Student: What is the target, and where does the binder sit?

Tutor: It is a transcriptional repressor from Eubacteriales, possibly just one domain of it. The binder, a nanobody, is modelled against its N-terminal tail, the helices that follow, and nearby loops and strands.

Student: Here are the sequences, each numbered sequentially, without an antibody numbering scheme.

Target: MDSGSGFREILRHAGLKYTKQRASILKVLTESEQPVSAEQIFLELQRNGTNANLSTVYRILESLAAKGIVLKTSIGSDTKALFEMNSSVHKHRMICINCRDMTSVEGCPLEEYEKMLKDRTGFDVTGHKLEIYGYCEKCKKQNK

Starting nanobody: EVQLVESGGGLVQAGGSLRLSCVASGISISRNLMAWYRQPPGNERDWVATILMAIKVYADSVKGRFTVSRDNAKNTLYLQMNSLEPEDTATYYCWDDRSEIWGQGTLVTVSS

A model of the two together, with the target as the first chain:
Amino acid sequence: MDSGSGFREILRHAGLKYTKQRASILKVLTESEQPVSAEQIFLELQRNGTNANLSTVYRILESLAAKGIVLKTSIGSDTKALFEMNSSVHKHRMICINCRDMTSVEGCPLEEYEKMLKDRTGFDVTGHKLEIYGYCEKCKKQNK
Amino acid sequence: EVQLVESGGGLVQAGGSLRLSCVASGISISRNLMAWYRQPPGNERDWVATILMAIKVYADSVKGRFTVSRDNAKNTLYLQMNSLEPEDTATYYCWDDRSEIWGQGTLVTVSS
């Protein structure tokens, strides 16, 4: 059985042709526990023997994001785009301001608040952003 | 050792419903591309549905009748089959892309 057949069906559903590059990028993203940059994905593809230049990786990530397969995000004041698979679980992140490590927190503390806002104002809430900043355990133990 | 074990098959009347389960052991499936396939008697194995994170895609023949889902806490993949038809009769297999492992299959027979 072809190991790539499931990725083929996902890409076909989104109106995209199957390519090894697209499948490999999706595989890298499924194996990552946190958002990653296009540069990080590019390096992983080189380790796996998939030929793609960085501009190709960006182009594929943008098309996957446009189709809703991948989420493009920007964390804090950084201008560098990060990418992750579109999860069925709504997640928020704690970001270490020293080392930039991220910890995902499952669940949404704003769900009830958004219901209250809709009830009080009639506003149709379609989304929010929530990021929490601080120091991770490692950086807290250091003098910064 | 990685194993996938399907269950929930059986004999059902046309128009009925069944829920298949695929319990994974030896690997977490929460982030994996997982799929259901089926093999009708005397025929090739056919793709039924795929789940990857928030993405669910279905074969045209089952769209609107079947739903794939995953319970990460139980490390279990599900296939809810509604409005079953005799042509849905097959052995159903789950498949995990990361490990490239098939389950043993569970037989579904839909009688008219």

Tutor: Every structure and outcome we discuss is a computed prediction about the interface, and none is measured.

Student: The first round combines L52F and I55V in CDR2 with D97L and R98Y in CDR3. What happens?

Tutor: The design ranks far lower than the start, which remains the parent sequence. The binder's Leu52 originally rests against the target's Phe7, Ile10, Thr30 and Met85, and its Ile55 against Ile10 and Ile69, a largely hydrophobic patch. Asp97 and Arg98 make little contact. The variant cannot be placed reliably, and no single substitution can be blamed.

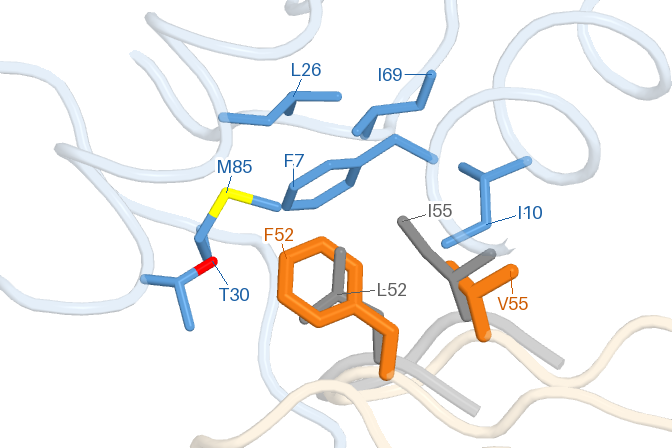
L52F and I55V near target Phe7, Ile10, Ile69 and Met85, with old side chains gray, new ones orange and target residues blue. Dashes in these pictures mark polar contacts in a single prediction; some don't hold up in repeat predictions, and the text doesn't count them.

Student: And D97Y alone?

Tutor: Predicted affinity decreases sharply, so it is dropped. Asp97 only grazes the target's Ser3, Phe7 and Lys27, yet tyrosine leaves the binding position uncertain. Those light contacts don't explain the loss, though a bulky ring may not fit here.

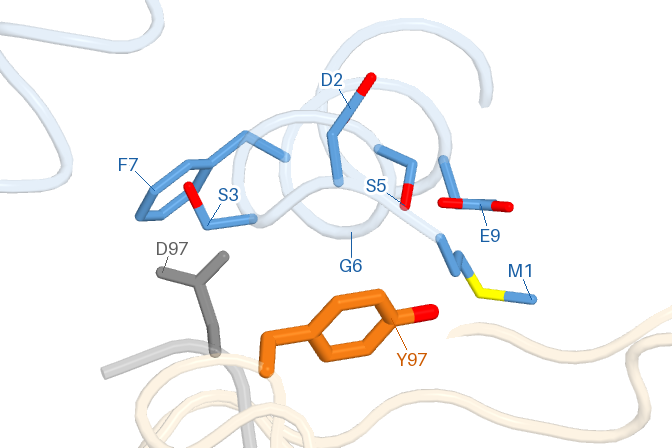
D97Y beside target residues including Ser3, Ser5, Gly6 and Phe7.

Student: What does A54I do in CDR2?

Tutor: The modelled interface improves, and this becomes the parent sequence. Ala54 touches the target's loop at Ser87 and Ser88, and isoleucine also reaches Asn86. Covering more of that loop plausibly outweighs the contact Leu52 loses with target Thr30.

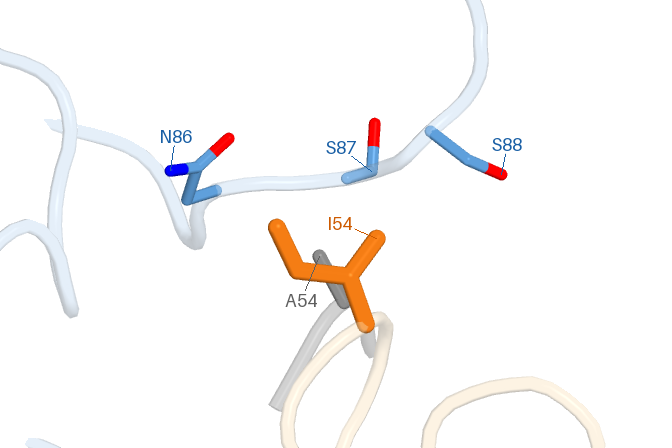
A54I next to target Asn86, Ser87 and Ser88.

Student: How about L52V, I55V and R98G together?

Tutor: This ranks much lower and is set aside. The shorter valines lose target contacts, Phe7 from position 52 and Ile69 from position 55. Glycine removes the salt bridge that Arg98 makes with target Glu31 in this parent. The round cannot apportion the damage.

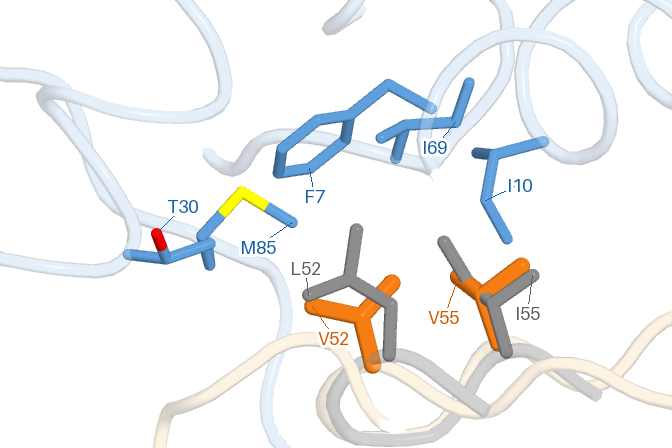
L52V and I55V with target Phe7, Ile10, Thr30, Ile69 and Met85.

Student: What about I55T by itself?

Tutor: Predicted affinity decreases, and Ile55 stays. Threonine still touches the target's Ile10 but no longer Ile69. It is shorter and more polar, so it probably gives up hydrophobic contact without supplying a replacement.

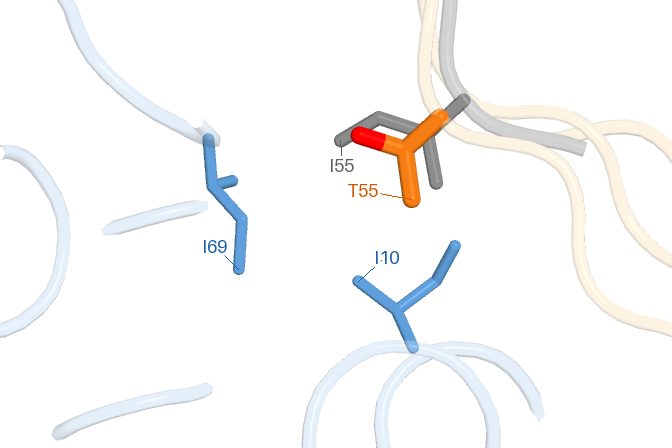
I55T near target Ile10 and Ile69.

Student: And L52V by itself?

Tutor: It ranks about level with the parent sequence, which is retained. Valine keeps the target's Ile10 and Met85 but loses Phe7. Meanwhile, the binder's Asp97 gains a backbone hydrogen bond to Ser3 and contact with Gly4, and Glu100 meets Asp2, perhaps compensating. So L52V alone doesn't account for the fourth round's loss.

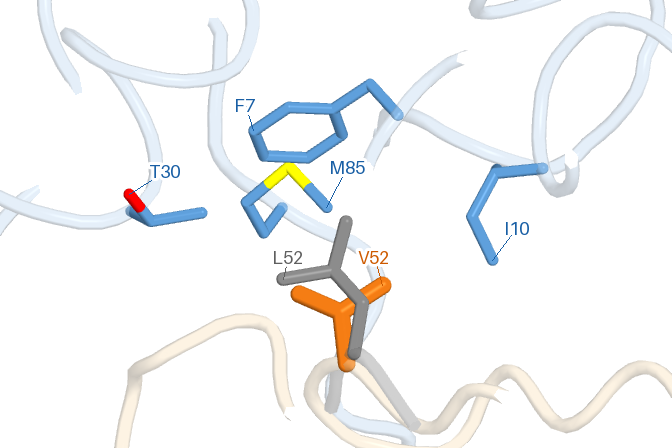
L52V among target Phe7, Ile10, Thr30 and Met85.

Student: Next comes N32H in CDR1, with L52V, I54A and I55T. How does that fare?

Tutor: The modelled interface improves, and all four are carried forward. The restored Ala54 touches target Asn86, Ser87 and Ser88 and forms a backbone-to-backbone hydrogen bond with Asn86. Val52 keeps Phe7 this time, Thr55 again loses Ile69, and position 32 stays off the target. Asp97 gains a hydrogen bond to the target's Ser5 backbone, although Glu100 nears the like-charged Asp2. No substitution gets individual credit, but one that hurts alone can evidently belong to a better combination.

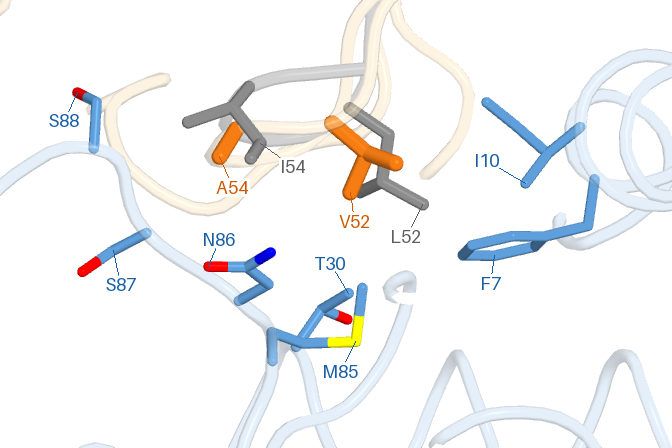
L52V and I54A with target Phe7, Ile10, Met85 and the Asn86 to Ser88 loop.

Student: What follows from D97G?

Tutor: A large decrease in predicted affinity, so Asp97 stays. By now it touches target Ser3 and Gly4 and hydrogen-bonds to the backbone of Gly4, Ser5 and Gly6. That is where a helix begins, and a carboxylate suits the exposed backbone NH groups at such a place. Glycine loses all this, and Glu100 also lets go of the tail. Arg98 regains its salt bridge with target Glu31, apparently to little avail.

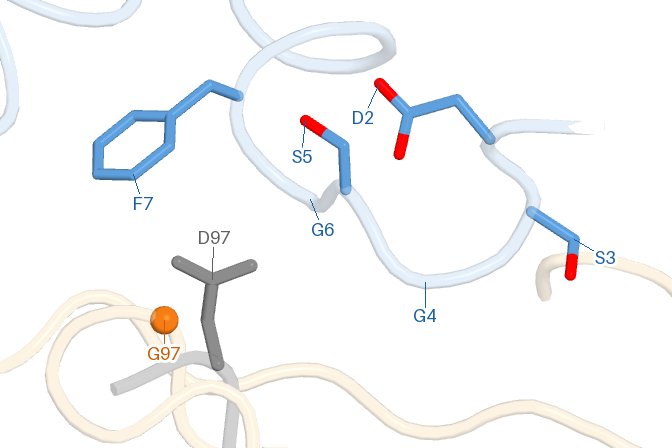
D97G beside the target stretch from Asp2 to Phe7.

Student: What about M34L in CDR1, plus T55N and K56I in CDR2?

Tutor: The variant ranks higher and takes over as the parent sequence. Where Thr55 touched target Ile10, Asn55 contacts Ile69 and hydrogen-bonds to its backbone. Positions 34 and 56 make no lasting target contact before or after. The new bond is a plausible reason, but indirect effects from the other two cannot be excluded.

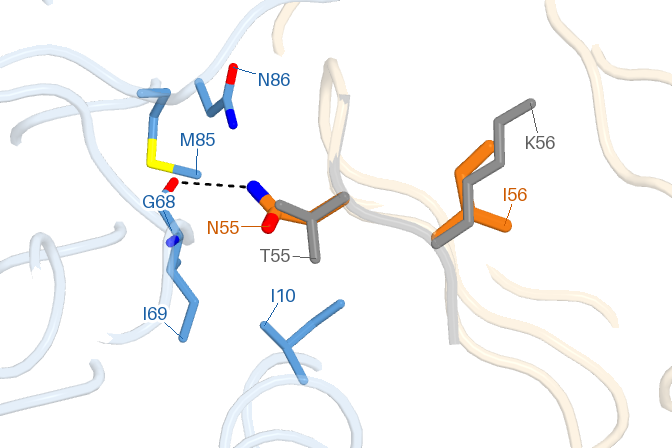
T55N and K56I near target Ile10, Gly68, Ile69 and Met85.

Student: What does V57W do, also in CDR2?

Tutor: The modelled interface deteriorates badly, and valine is kept. Val57 lies along the target's helix at Glu9, Ile10 and His13. Tryptophan keeps Ile10 but reaches to Met85 and the Asn86 backbone, and the whole nanobody shifts. Despite other new CDR2 contacts, Arg31 in CDR1 loses its hydrogen bonds to the backbone of target Leu29, Thr30 and Ser32. The ring seems too large for the original arrangement.

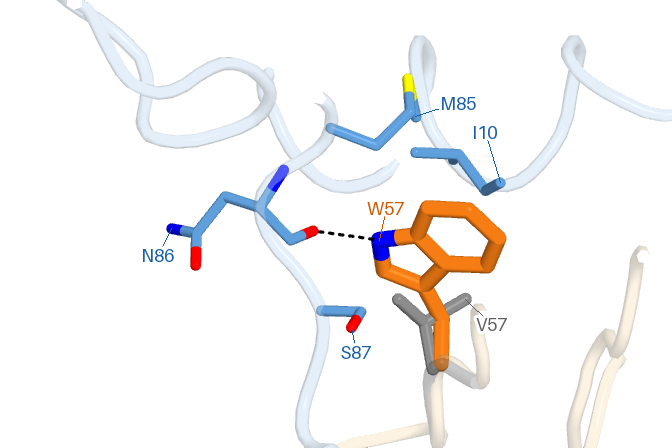
V57W with target Ile10, Met85, Asn86 and Ser87, the old binder laid onto the new pose.

Student: And T50Y, at the start of CDR2?

Tutor: Predicted affinity decreases steeply, so Thr50 remains. Threonine sits against target Ile10, whereas tyrosine lies over Ser5, Gly6 and Glu9. The binder's Val52 loses Phe7 and Ile10, and its framework Trp47 loses His13. Val52 gains Thr30 and Asn55 gains Ile10, but the added bulk probably disrupts a close fit along the helix.

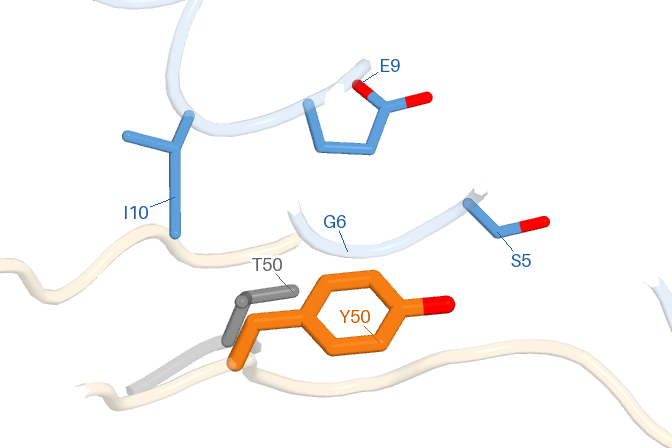
T50Y against target Ser5, Gly6, Glu9 and Ile10.

Student: How does L33I fare in CDR1?

Tutor: It ranks far lower and is discarded. Leu33 nestles against target Gly6 and Phe7, and with isoleucine no dependable complex emerges. The two are equal in size, so branching nearer the backbone may spoil the fit or alter the loop's shape.

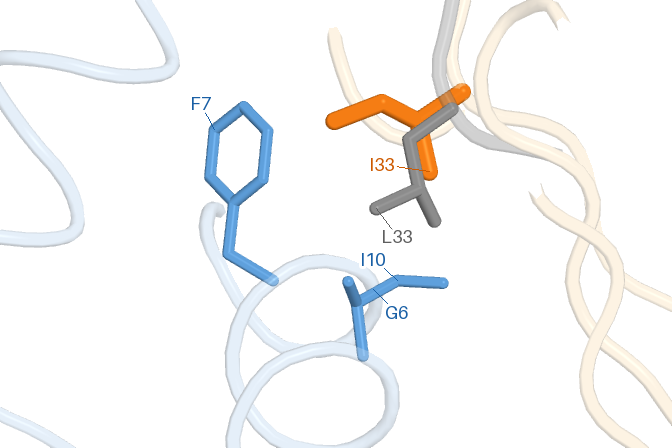
L33I near target Gly6, Phe7 and Ile10.

Student: What happens with N55D?

Tutor: There is a large drop in predicted affinity, and Asn55 is retained. Its amide can donate a hydrogen bond to the target's Ile69 backbone. Aspartate has nearly the same shape but cannot donate, and it brings charge to a hydrophobic patch. That is a likely explanation, though the variant's placement is too uncertain to confirm it.

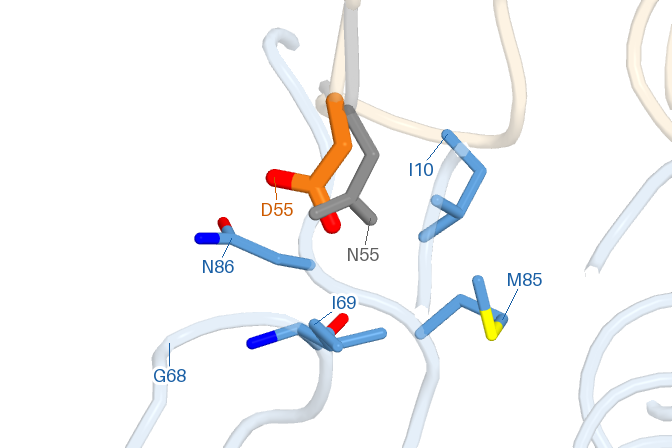
N55D near target Ile10, Gly68 and Ile69, the variant laid onto the earlier design's pose.

Student: And E100Q in CDR3?

Tutor: Predicted affinity is essentially unchanged, so the parent sequence stands. Glu100 touches target Asp2 and Ser3 and hydrogen-bonds to the Ser3 backbone. Glutamine removes the like-charge pairing with Asp2 and bonds to the Gly4 backbone instead. However, the binder's Tyr37 and Trp95 lose Met1, and Asp97 loses its backbone bond to Ser3. These effects may cancel.

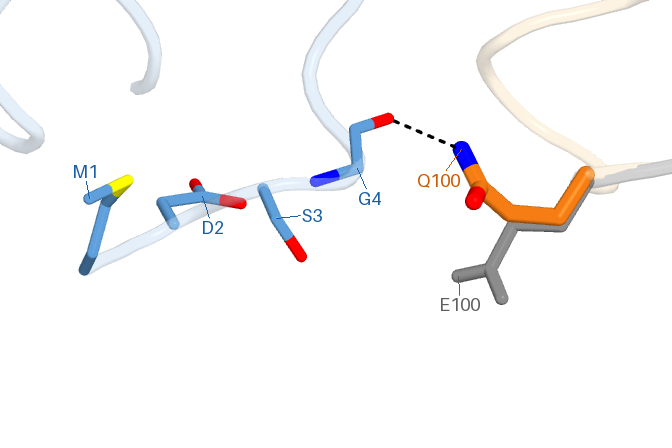
E100Q beside target Met1, Asp2, Ser3 and Gly4.

Student: What about A54H, with W95Y and R98K in CDR3?

Tutor: The modelled interface deteriorates greatly, and none is kept. His54 reaches target Val89 but loses Asn86, including the backbone hydrogen bond. Trp95 touches Met1 and Gly6, while tyrosine loses Gly6 and bonds to the Met1 backbone. Lys98 forms a salt bridge with Glu31, which Arg98 only brushes. The new polar contacts don't appear to offset the losses, though the causes cannot be separated.

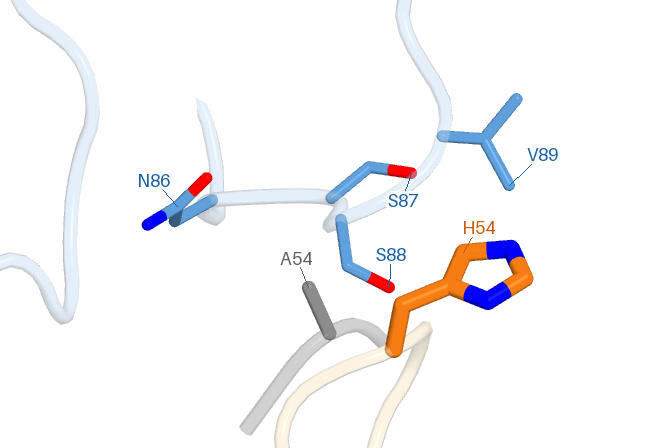
A54H with target Asn86, Ser87, Ser88 and Val89.

Student: And A54Q, D97T and R98P?

Tutor: That design ranks far lower and is dropped, with no trustworthy placement on the target. Threonine lacks the charge of Asp97 at the target's helix start, proline constrains the CDR3 backbone, and glutamine might disturb the pairing with target Asn86. Any of these could contribute.

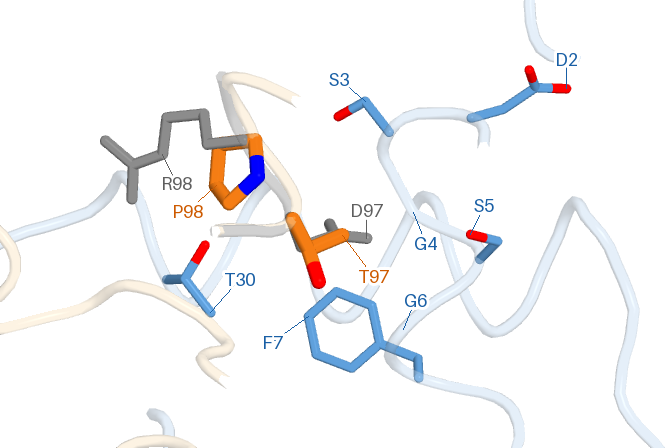
D97T and R98P near target Asp2 to Phe7 and Thr30, the variant laid onto the earlier design's pose.

Student: Which design is best overall?

Tutor: The one from the ninth round, which ranks far higher than the start and has a confidently predicted interface. Its net substitutions are N32H, M34L, L52V, I55N and K56I.

Final nanobody: EVQLVESGGGLVQAGGSLRLSCVASGISISRHLLAWYRQPPGNERDWVATIVMANIVYADSVKGRFTVSRDNAKNTLYLQMNSLEPEDTATYYCWDDRSEIWGQGTLVTVSS

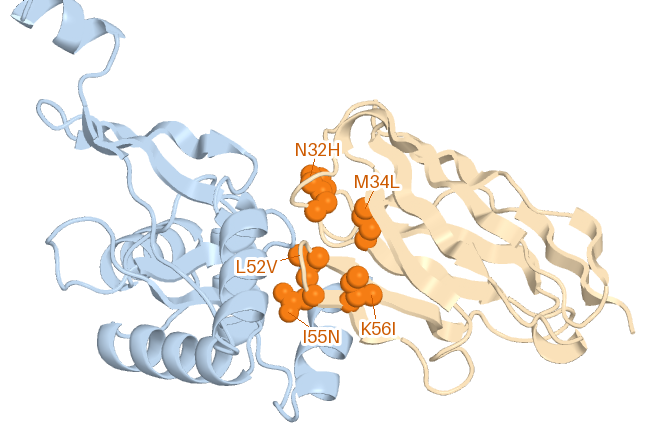
The final complex, with the target pale blue, the binder pale orange and side chains that differ from the start as orange spheres.

Student: So what does this target want from a binder?

Tutor: The predictions favor compact side chains over the target's Gly6, Phe7, Ile10 and Met85 and along the helix to His13. On the binder, that means leucine at 33, threonine at 50, valine or leucine at 52, and valine at 57.

Around that patch, they favor hydrogen bonds to the target's backbone: Asp97 at the helix start, Arg31 at Leu29, Thr30 and Ser32, Asn55 at Ile69, and Ala54 at Asn86. Arg31 is never varied, so its importance is inferred. Isoleucine also serves at 54 and 55 in earlier designs, and position 100 accepts glutamate or glutamine.

They disfavor large aromatics at 50, 57 and 97, isoleucine at 33, aspartate at 55, and removing the Asp97 side chain. A salt bridge to target Glu31 doesn't rescue designs that lose those backbone bonds.